The target, a CHAP domain-containing protein from Fulvivirga, posed a problem of mixed chemistry. Its site combined exposed backbone, aromatic rings and charges of both signs, so a binder had to cover nonpolar surface without stranding polar groups. All structures and binding outcomes here were computed, not measured.

Target sequence: MKKTLNIIFACLFLTVLACSEETIEVKNPVQDQETVISEESSNPGKKSPSNAMLPGECRYAYPDNCTLYVSCRLAAGGFPQWGFDASTYSAKLSMINTPSGHIPRYGDVAIFNTGTQWGHMAFVEWRDPNTGQIHISETNWNGQDFNWRTTTTTFPGLMGYHRP

Starting 71-residue minibinder: MDKEVYEEVLKYFREKAKEKYPDASEETYKRAEAGFKEIADFWAERATPERFVKVLKNMVENGLPDFFFLQ

Co-folded model of the target and the binder:
């Protein structure tokens, strides 16, 4: 069962059926659409009370785009937004400012290597101090519209966090 | 944050957690509430009382208890 960490990224696409279209990274301008939304969110630090979506709404607004989901969650919390297209893995890596071995907190953005040119990001909801498990929420993971799951500071695919 | 406002949100969390996970152990409920308070404290420091209540109840309604009760 220990699907071998050495093929974890392949196993991460165990639902390859859902990701087969994604493996091409399609260079589809759609990935670049996140640029438009990211540019809109380049107004970081906006107070969340008056114009922000509620956190629970984000999963329904962006079930098919992990980057937009996380951006929505940051906006809902009044966190600063990035003002560039973060759809590619290299762009996500450039956002890391907190190493994966550190203890994350609510509002951190977990950034993952998925073995694709897109990578993945998720919103950190809570780190259980008793177990050390990091609870994240995400969209567009393994063909799922919305998912919450756990990771750990030692998970090989967890590259680090963007702490807003 | 006014203690009454904060407790309203805690009460709502407890009610919804009990509705969804009625057979969880008392230890599980205590851990869940402690985790919920970490998130609630974040919002209490940053939001108006009105938004605090609205946001936290919305999160509870949209699956937040599952984080604390799914092992």
């Amino acid at each position: 069962m220990k699907k071998t960490l050495n093929i974890i990224f392949a196993c991460l696409f165990l639902t390859v059926l859902a990701c087969s279209e994604e493996t091409i990274e399609v260079k589809n301008p759609v990935q670049d659409q996140e640029t438009v939304i990211s540019e809109e969110s380049s107004n970081p630090g906006k107070k969340s009370p008056s114009n922000a979506m509620l956190p629970g709404e984000c999963r329904y607004a962006y079930p098919d785009n992990c980057t937009l989901y996380v951006s929505c969650r940051l906006a809902a919390g009044g966190f600063p937004q990035w003002g560039f297209d973060a759809s590619t893995y290299s762009a996500k890596l450039s956002m890391i400012n907190t190493p994966s071995g550190h203890i994350p907190r609510y509002g951190d953005v977990a950034i993952f290597n998925t073995g694709t040119q897109w990578g993945h990001m998720a919103f950190v909801e809570w780190r259980d101090p008793n177990t050390g498990q990091i609870h994240i929420s995400e969209t567009n993971w393994n063909g799922q519209d919305f998912n919450w799951r756990t990771t750990t500071t030692t998970f090989p695919g967890l590259m680090g966090y963007h702490r807003p | 944050m006014d203690k009454e406002v904060y407790e309203e949100v805690l009460k709502y969390f407890r009610e919804k957690a009990k509705e969804k996970y009625p057979d969880a152990s008392e230890e599980t409920y205590k851990r869940a509430e402690a985790g919920f308070k970490e998130i609630a404290d974040f919002w209490a420091e940053r939001a108006t009382p009105e938004r605090f209540v609205k946001v936290l109840k919305n999160m509870v309604e949209n699956g937040l208890p599952d984080f604390f009760f799914l092992q």

The starting minibinder was the initial working design. Edited residues belong to the binder, and their contacts to the target.

## Trial 1: Helix 2

Arg31→Glu, Glu38→Asn and Trp43→Phe were combined. Arg31 had grazed target Asn130, Glu38 had hydrogen-bonded to Trp126, and Trp43 had covered Pro55, Ala76, Gly77 and Tyr106, hydrogen-bonding to the last. The predicted outcome was a loss of affinity, with no reliable placement. Phenylalanine cannot form side-chain hydrogen bonds, but no edit was isolated.

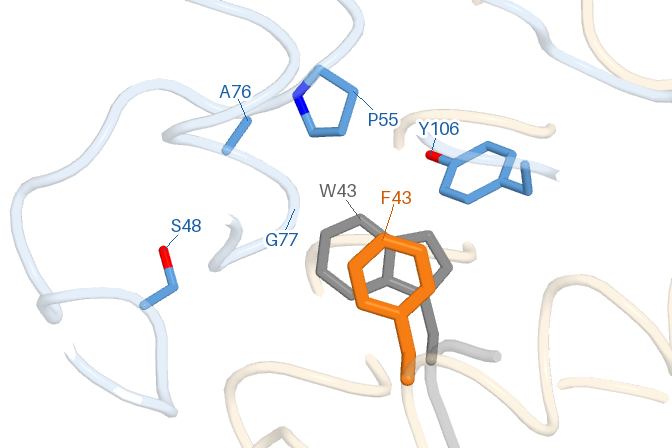
Trp43→Phe near target Pro55 and Tyr106, with the old side chain gray, the new orange and target residues blue. Each close-up shows one of several predicted models, with close polar atoms joined by dashes; some don't hold up in repeat predictions, and the text doesn't count them.

## Trial 2: Position 43

Trp43→Glu alone replaced the ring lying across target Pro55, Ala76, Gly77 and Tyr106. The modelled interface was far more stable, and this became the working design. Glu43 kept the Gly77 contact and Tyr106 hydrogen bond. Binder Phe42 shifted from target Phe79 to Arg105, and binder Arg46 gained Gly78 and Phe79. A smaller polar residue plausibly let helix 2 settle closer.

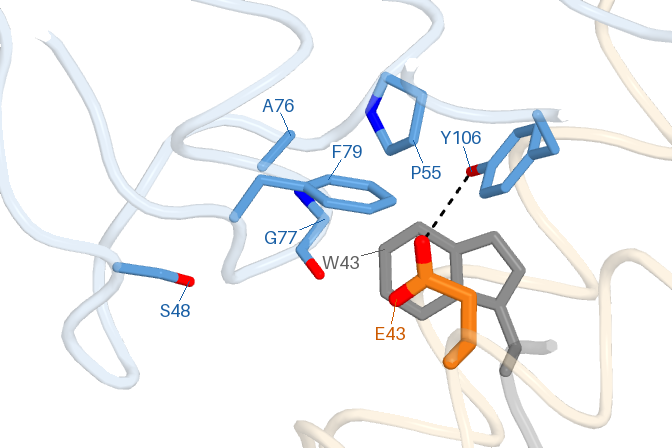
Trp43→Glu near target Gly77, Phe79 and Tyr106.

## Trial 3: Helices 3 and 4

The edits were Met59→Tyr, Leu64→Pro and Phe67→Met. Met59 had touched target Pro55 and Tyr106, Leu64 had skimmed Trp148, and Phe67 had met Glu125, Trp126, His135 and Trp148. Predicted binding resembled that of the working design, which was retained. Tyr59 added a hydrogen bond to Glu125, Pro64 rested against Trp148, and Met67 kept phenylalanine's partners. Gains and costs may have cancelled.

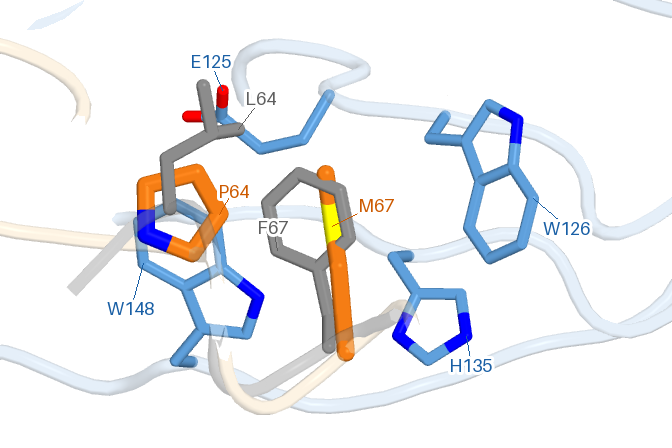
Phe67→Met and Leu64→Pro near target Glu125, Trp126, His135 and Trp148.

## Trial 4: Positions 42, 58 and 63

Phe42→Trp, Asn58→Leu and Gly63→Val were introduced together. Phe42 had contacted target Arg105 and Tyr106, Asn58 had touched Leu54 and Pro55 while hydrogen-bonding to the Gly56 backbone, and Gly63 had brushed Trp148. The modelled complex appeared much less stable, with an uncertain orientation. Added bulk or the lost amide could have been responsible.

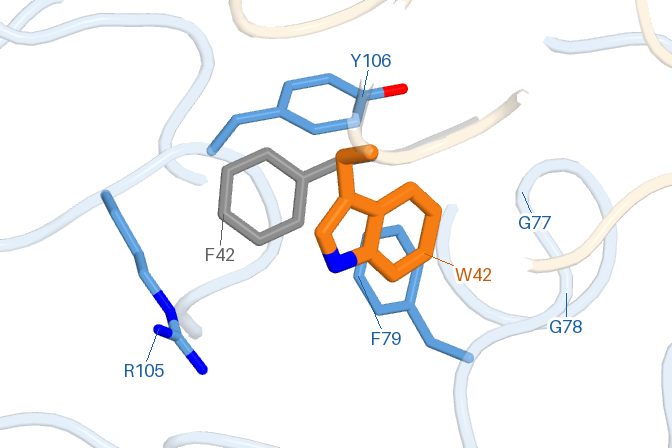
Phe42→Trp near target Arg105 and Tyr106, overlaid on the earlier pose.

## Trial 5: Position 64

Leu64→Pro alone altered a residue at the edge of target Trp148. Predicted affinity was much lower. Pro64 contacted Trp148, while binder Asn58 lost target Pro55. Proline may have strained helix 4, a cost its companion edits apparently offset in trial 3.

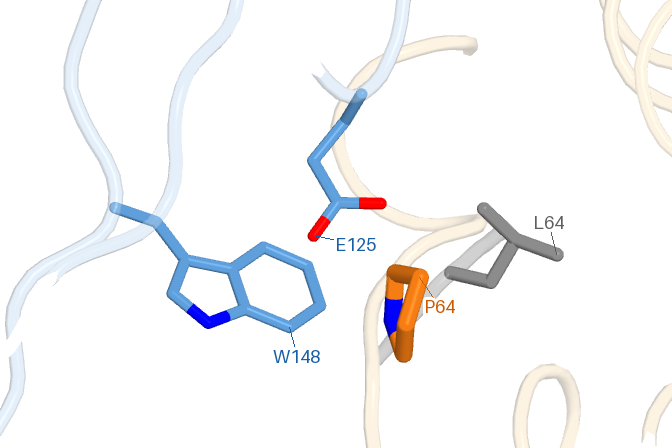
Leu64→Pro near target Glu125 and Trp148.

## Trial 6: Positions 31, 39 and 58

The edits were Arg31→Asp, Ile39→Val and Asn58→Met. In the working design, Arg31 formed a salt bridge with target Asp128, Ile39 touched Tyr106, and Asn58 bonded to the Gly56 backbone. A large loss of affinity was predicted, and no dependable pose emerged. Charge repulsion, reduced packing and a missing hydrogen bond were all possible causes.

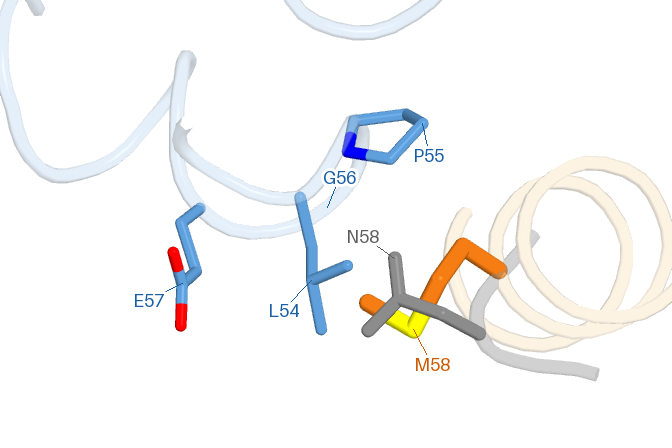
Asn58→Met near target Leu54, Pro55 and Gly56.

## Trial 7: Position 46

Arg46→Phe replaced a side chain lying against target Gly78 and Phe79. The modelled interface was about as stable as before, and the edit was not kept. Phe46 held both contacts and added Pro80, suggesting that packing mattered more here than charge.

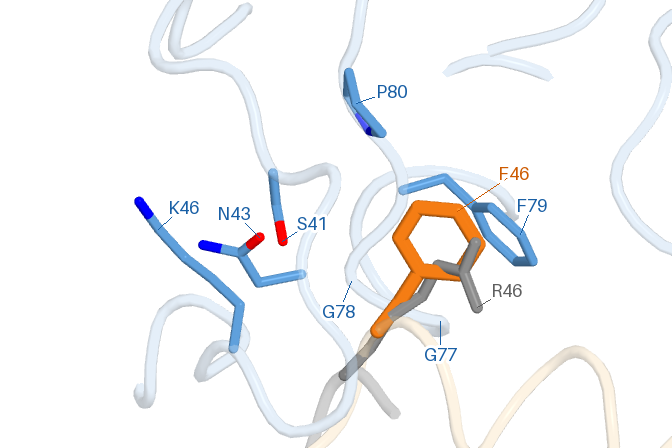
Arg46→Phe near target Gly78, Phe79 and Pro80.

## Trial 8: The C-terminal region

Leu64→Tyr, Phe67→Trp and Gln71→Met were combined. Leu64 had skimmed target Trp148, Phe67 had met the Glu125, Trp126, His135 and Trp148 patch, and Gln71 had grazed Thr131 and Gln133. Predicted binding trailed the working design's by far. Tyr64 hydrogen-bonded to Arg73 and Glu125, Met71 reached His135, Arg149 and Thr150, and Trp67 lost Trp126. These largely added contacts did not explain the decline.

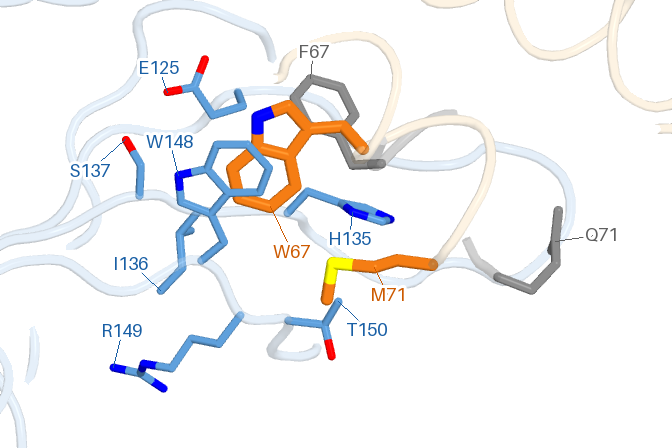
Phe67→Trp and Gln71→Met near target His135, Trp148 and Arg149.

## Trial 9: Position 58

Asn58→Arg alone replaced the amide bonded to the target's Gly56 backbone. The modelled complex appeared far less stable and could not be placed reliably. As with leucine and methionine, the side chain probably could not reproduce asparagine's short polar contact.

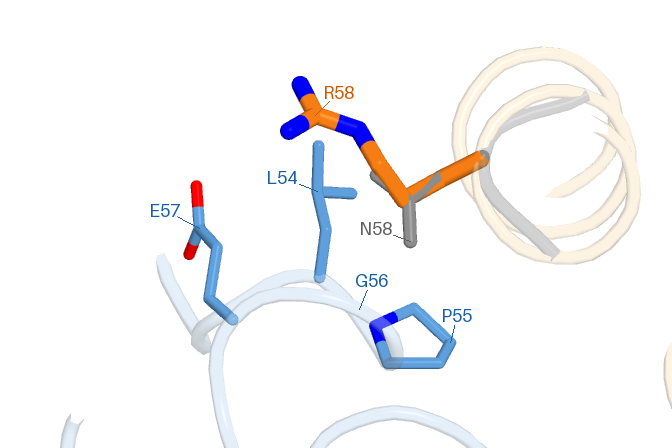
Asn58→Arg near target Pro55 and Gly56, overlaid on the earlier pose.

## Trial 10: Positions 31, 43 and 68

Arg31→Tyr, Glu43→Ala and Phe68→Gly changed residues that had engaged target Asp128, Tyr106 and Trp126, respectively. Predicted affinity was much lower, and the binding mode was unresolved. The edits removed a charge, a hydrogen-bonding group and an aromatic ring, any of which may have mattered.

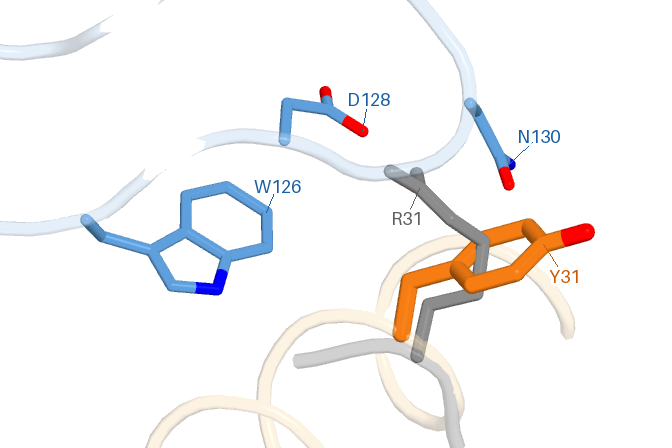
Arg31→Tyr near target Asp128 and Asn130, overlaid on the earlier pose.

## Trial 11: Positions 31, 58 and 67

Arg31→Lys, Asn58→Thr and Phe67→Leu altered the partners of target Asp128, Gly56 and the Trp148 patch, respectively. The prediction was a large loss of affinity, without a trustworthy pose. Each edit preserved broad chemical character, so side-chain geometry probably mattered at one or more positions.

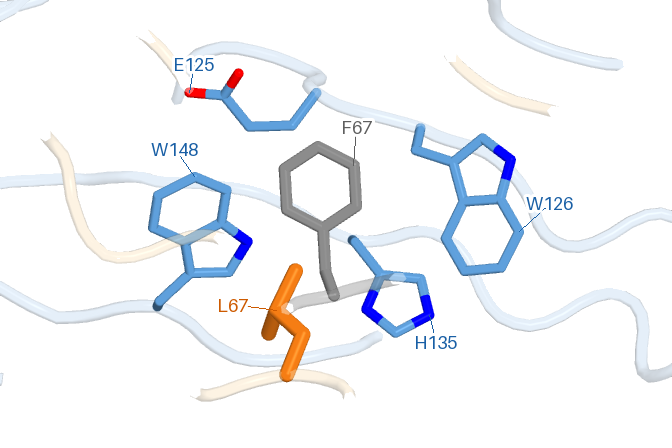
Phe67→Leu near target Glu125, Trp126, His135 and Trp148.

## Trial 12: Position 51

Arg51→Val replaced a residue hydrogen-bonded to the backbone of target Ala52, Met53 and Ala76. The modelled interface was far less stable, with no credible placement. Valine's side chain lacks both reach and hydrogen-bond donors, which likely explained the result.

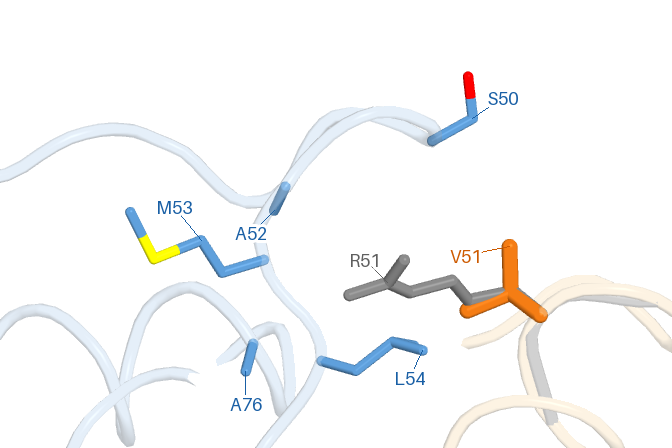
Arg51→Val near target Ala52, Met53 and Ala76, overlaid on the earlier pose.

## Trial 13: Position 51

Arg51→Pro changed the same partner of the target backbone. Predicted binding fell far behind the working design's. Pro51 made no persistent contact, again suggesting that arginine's hydrogen bonds anchored helix 3.

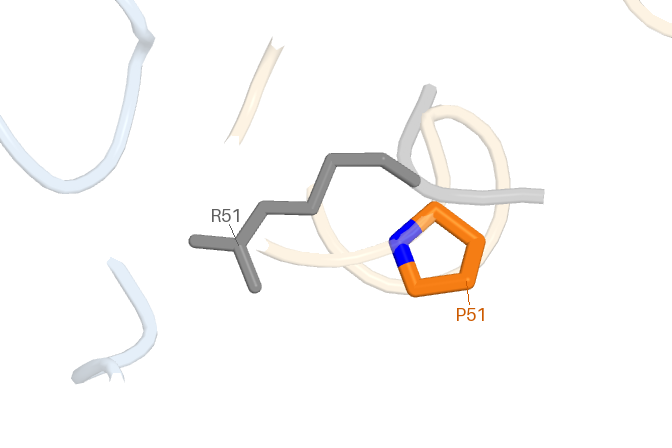
Arg51→Pro with the old binder overlaid on the new pose and no target residue close enough to draw.

## Trial 14: Positions 47, 54 and 67

The edits were Ala47→Leu, Lys54→Glu and Phe67→Met. Ala47 had lacked a steady partner, binder Lys54 had grazed target Leu54, and Phe67 had occupied the Trp148 patch. The modelled complex appeared more stable and became the working design. Leu47 reached target Gly77, Glu54 lay against Leu54, and Met67 kept phenylalanine's contacts, although binder Arg51 lost its bond to Ala76. Extra packing may have helped, but no edit earned individual credit.

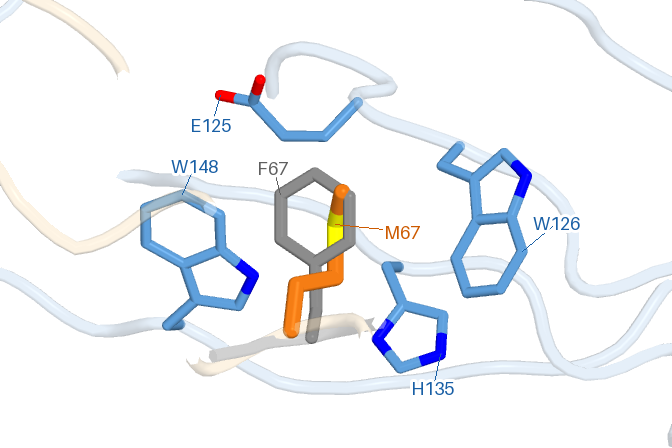
Phe67→Met near target Glu125, Trp126, His135 and Trp148.

## Trial 15: Position 63

Gly63→Tyr added a ring to a loop residue that had brushed target Trp148. Predicted affinity was lower, although Tyr63 touched and hydrogen-bonded to target Arg73. The loop may have needed glycine's conformational freedom.

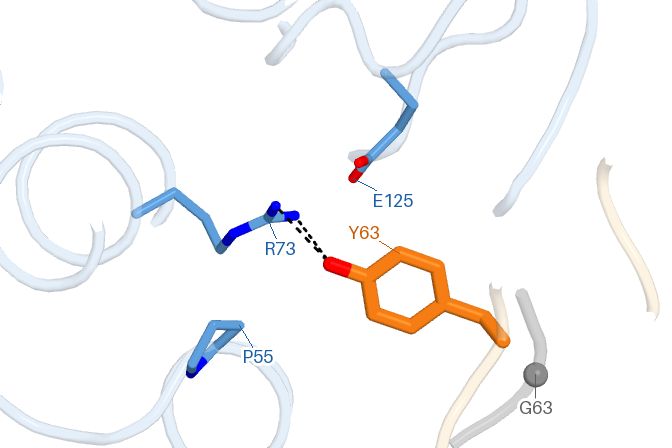
Gly63→Tyr near target Pro55, Arg73 and Glu125.

## Trial 16: Positions 42, 47 and 68

Phe42→Leu, Leu47→Ile and Phe68→Ile were combined. Phe42 had contacted target Arg105 and Tyr106, Leu47 had met Gly77, and Phe68 had touched Trp126. Essentially no change in affinity was predicted, and the working design was retained. Leu42 and Ile68 kept those partners, while Ile47 only grazed Gly77 and Gly78. Aliphatic side chains apparently could replace both rings.

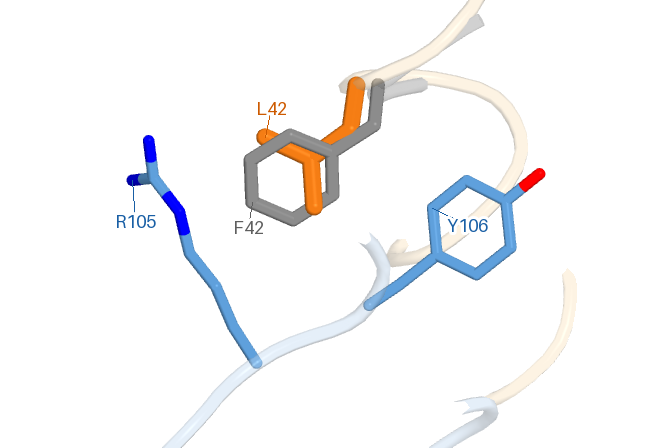
Phe42→Leu near target Arg105 and Tyr106.

## Trial 17: Positions 43, 47 and 67

Glu43→Trp, Leu47→Ala and Met67→Phe restored starting residues at positions contacting target Tyr106, Gly77 and the Trp148 patch, respectively. The modelled interface was far less stable. Trp43 regained Pro55 and Ala76, Ala47 lost its contact, and Phe67 missed Trp126. Binder Phe42 left Arg105, and Arg46 left Gly78 and Phe79, consistent with tryptophan displacing helix 2.

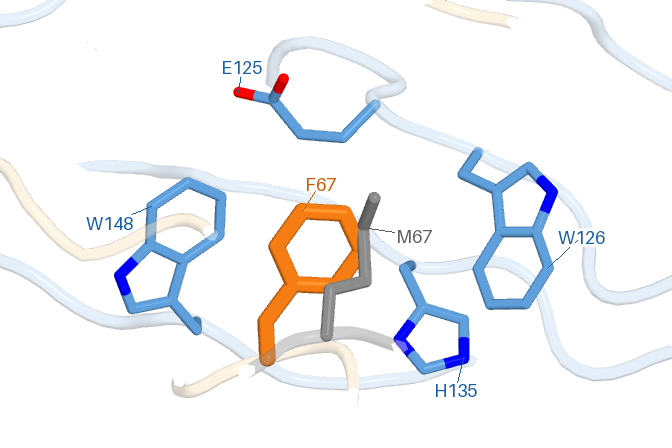
Met67→Phe near target Glu125, Trp126, His135 and Trp148.

## The resulting design

The best design came from trial 14 and carried Trp43→Glu, Ala47→Leu, Lys54→Glu and Phe67→Met. Its interface was confidently modelled, and its predicted binding far surpassed that of the start.

Final sequence: MDKEVYEEVLKYFREKAKEKYPDASEETYKRAEAGFKEIADFEAERLTPERFVEVLKNMVENGLPDMFFLQ

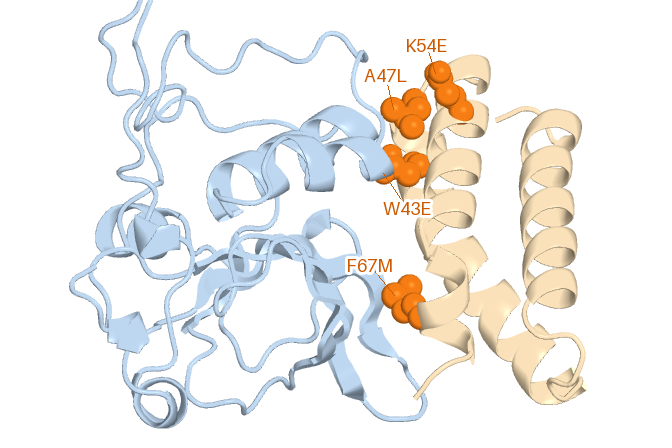
The final complex, with the target pale blue, the binder pale orange and side chains differing from the start as orange spheres.

The predictions favored polar side chains of suitable reach: binder Glu43 at target Tyr106, Arg51 at the Met53 backbone and Asn58 at the Gly56 backbone. Binder Arg31 paired with target Asp128, though it was never edited alone.

Nonpolar packing appeared more tolerant. Binder Ile39, Val55 and Met59 covered the target's Pro55 and Tyr106 surface, and Leu47 met Gly77. Binder position 42 accepted phenylalanine or leucine, 46 arginine or phenylalanine, 67 methionine or phenylalanine, and 68 phenylalanine or isoleucine, though only 46 was tested singly.

The predictions disfavored tryptophan at binder position 43, valine or proline at 51, replacement of Asn58, tyrosine at 63 and proline alone at 64. Additional contacts were not sufficient to improve predicted binding.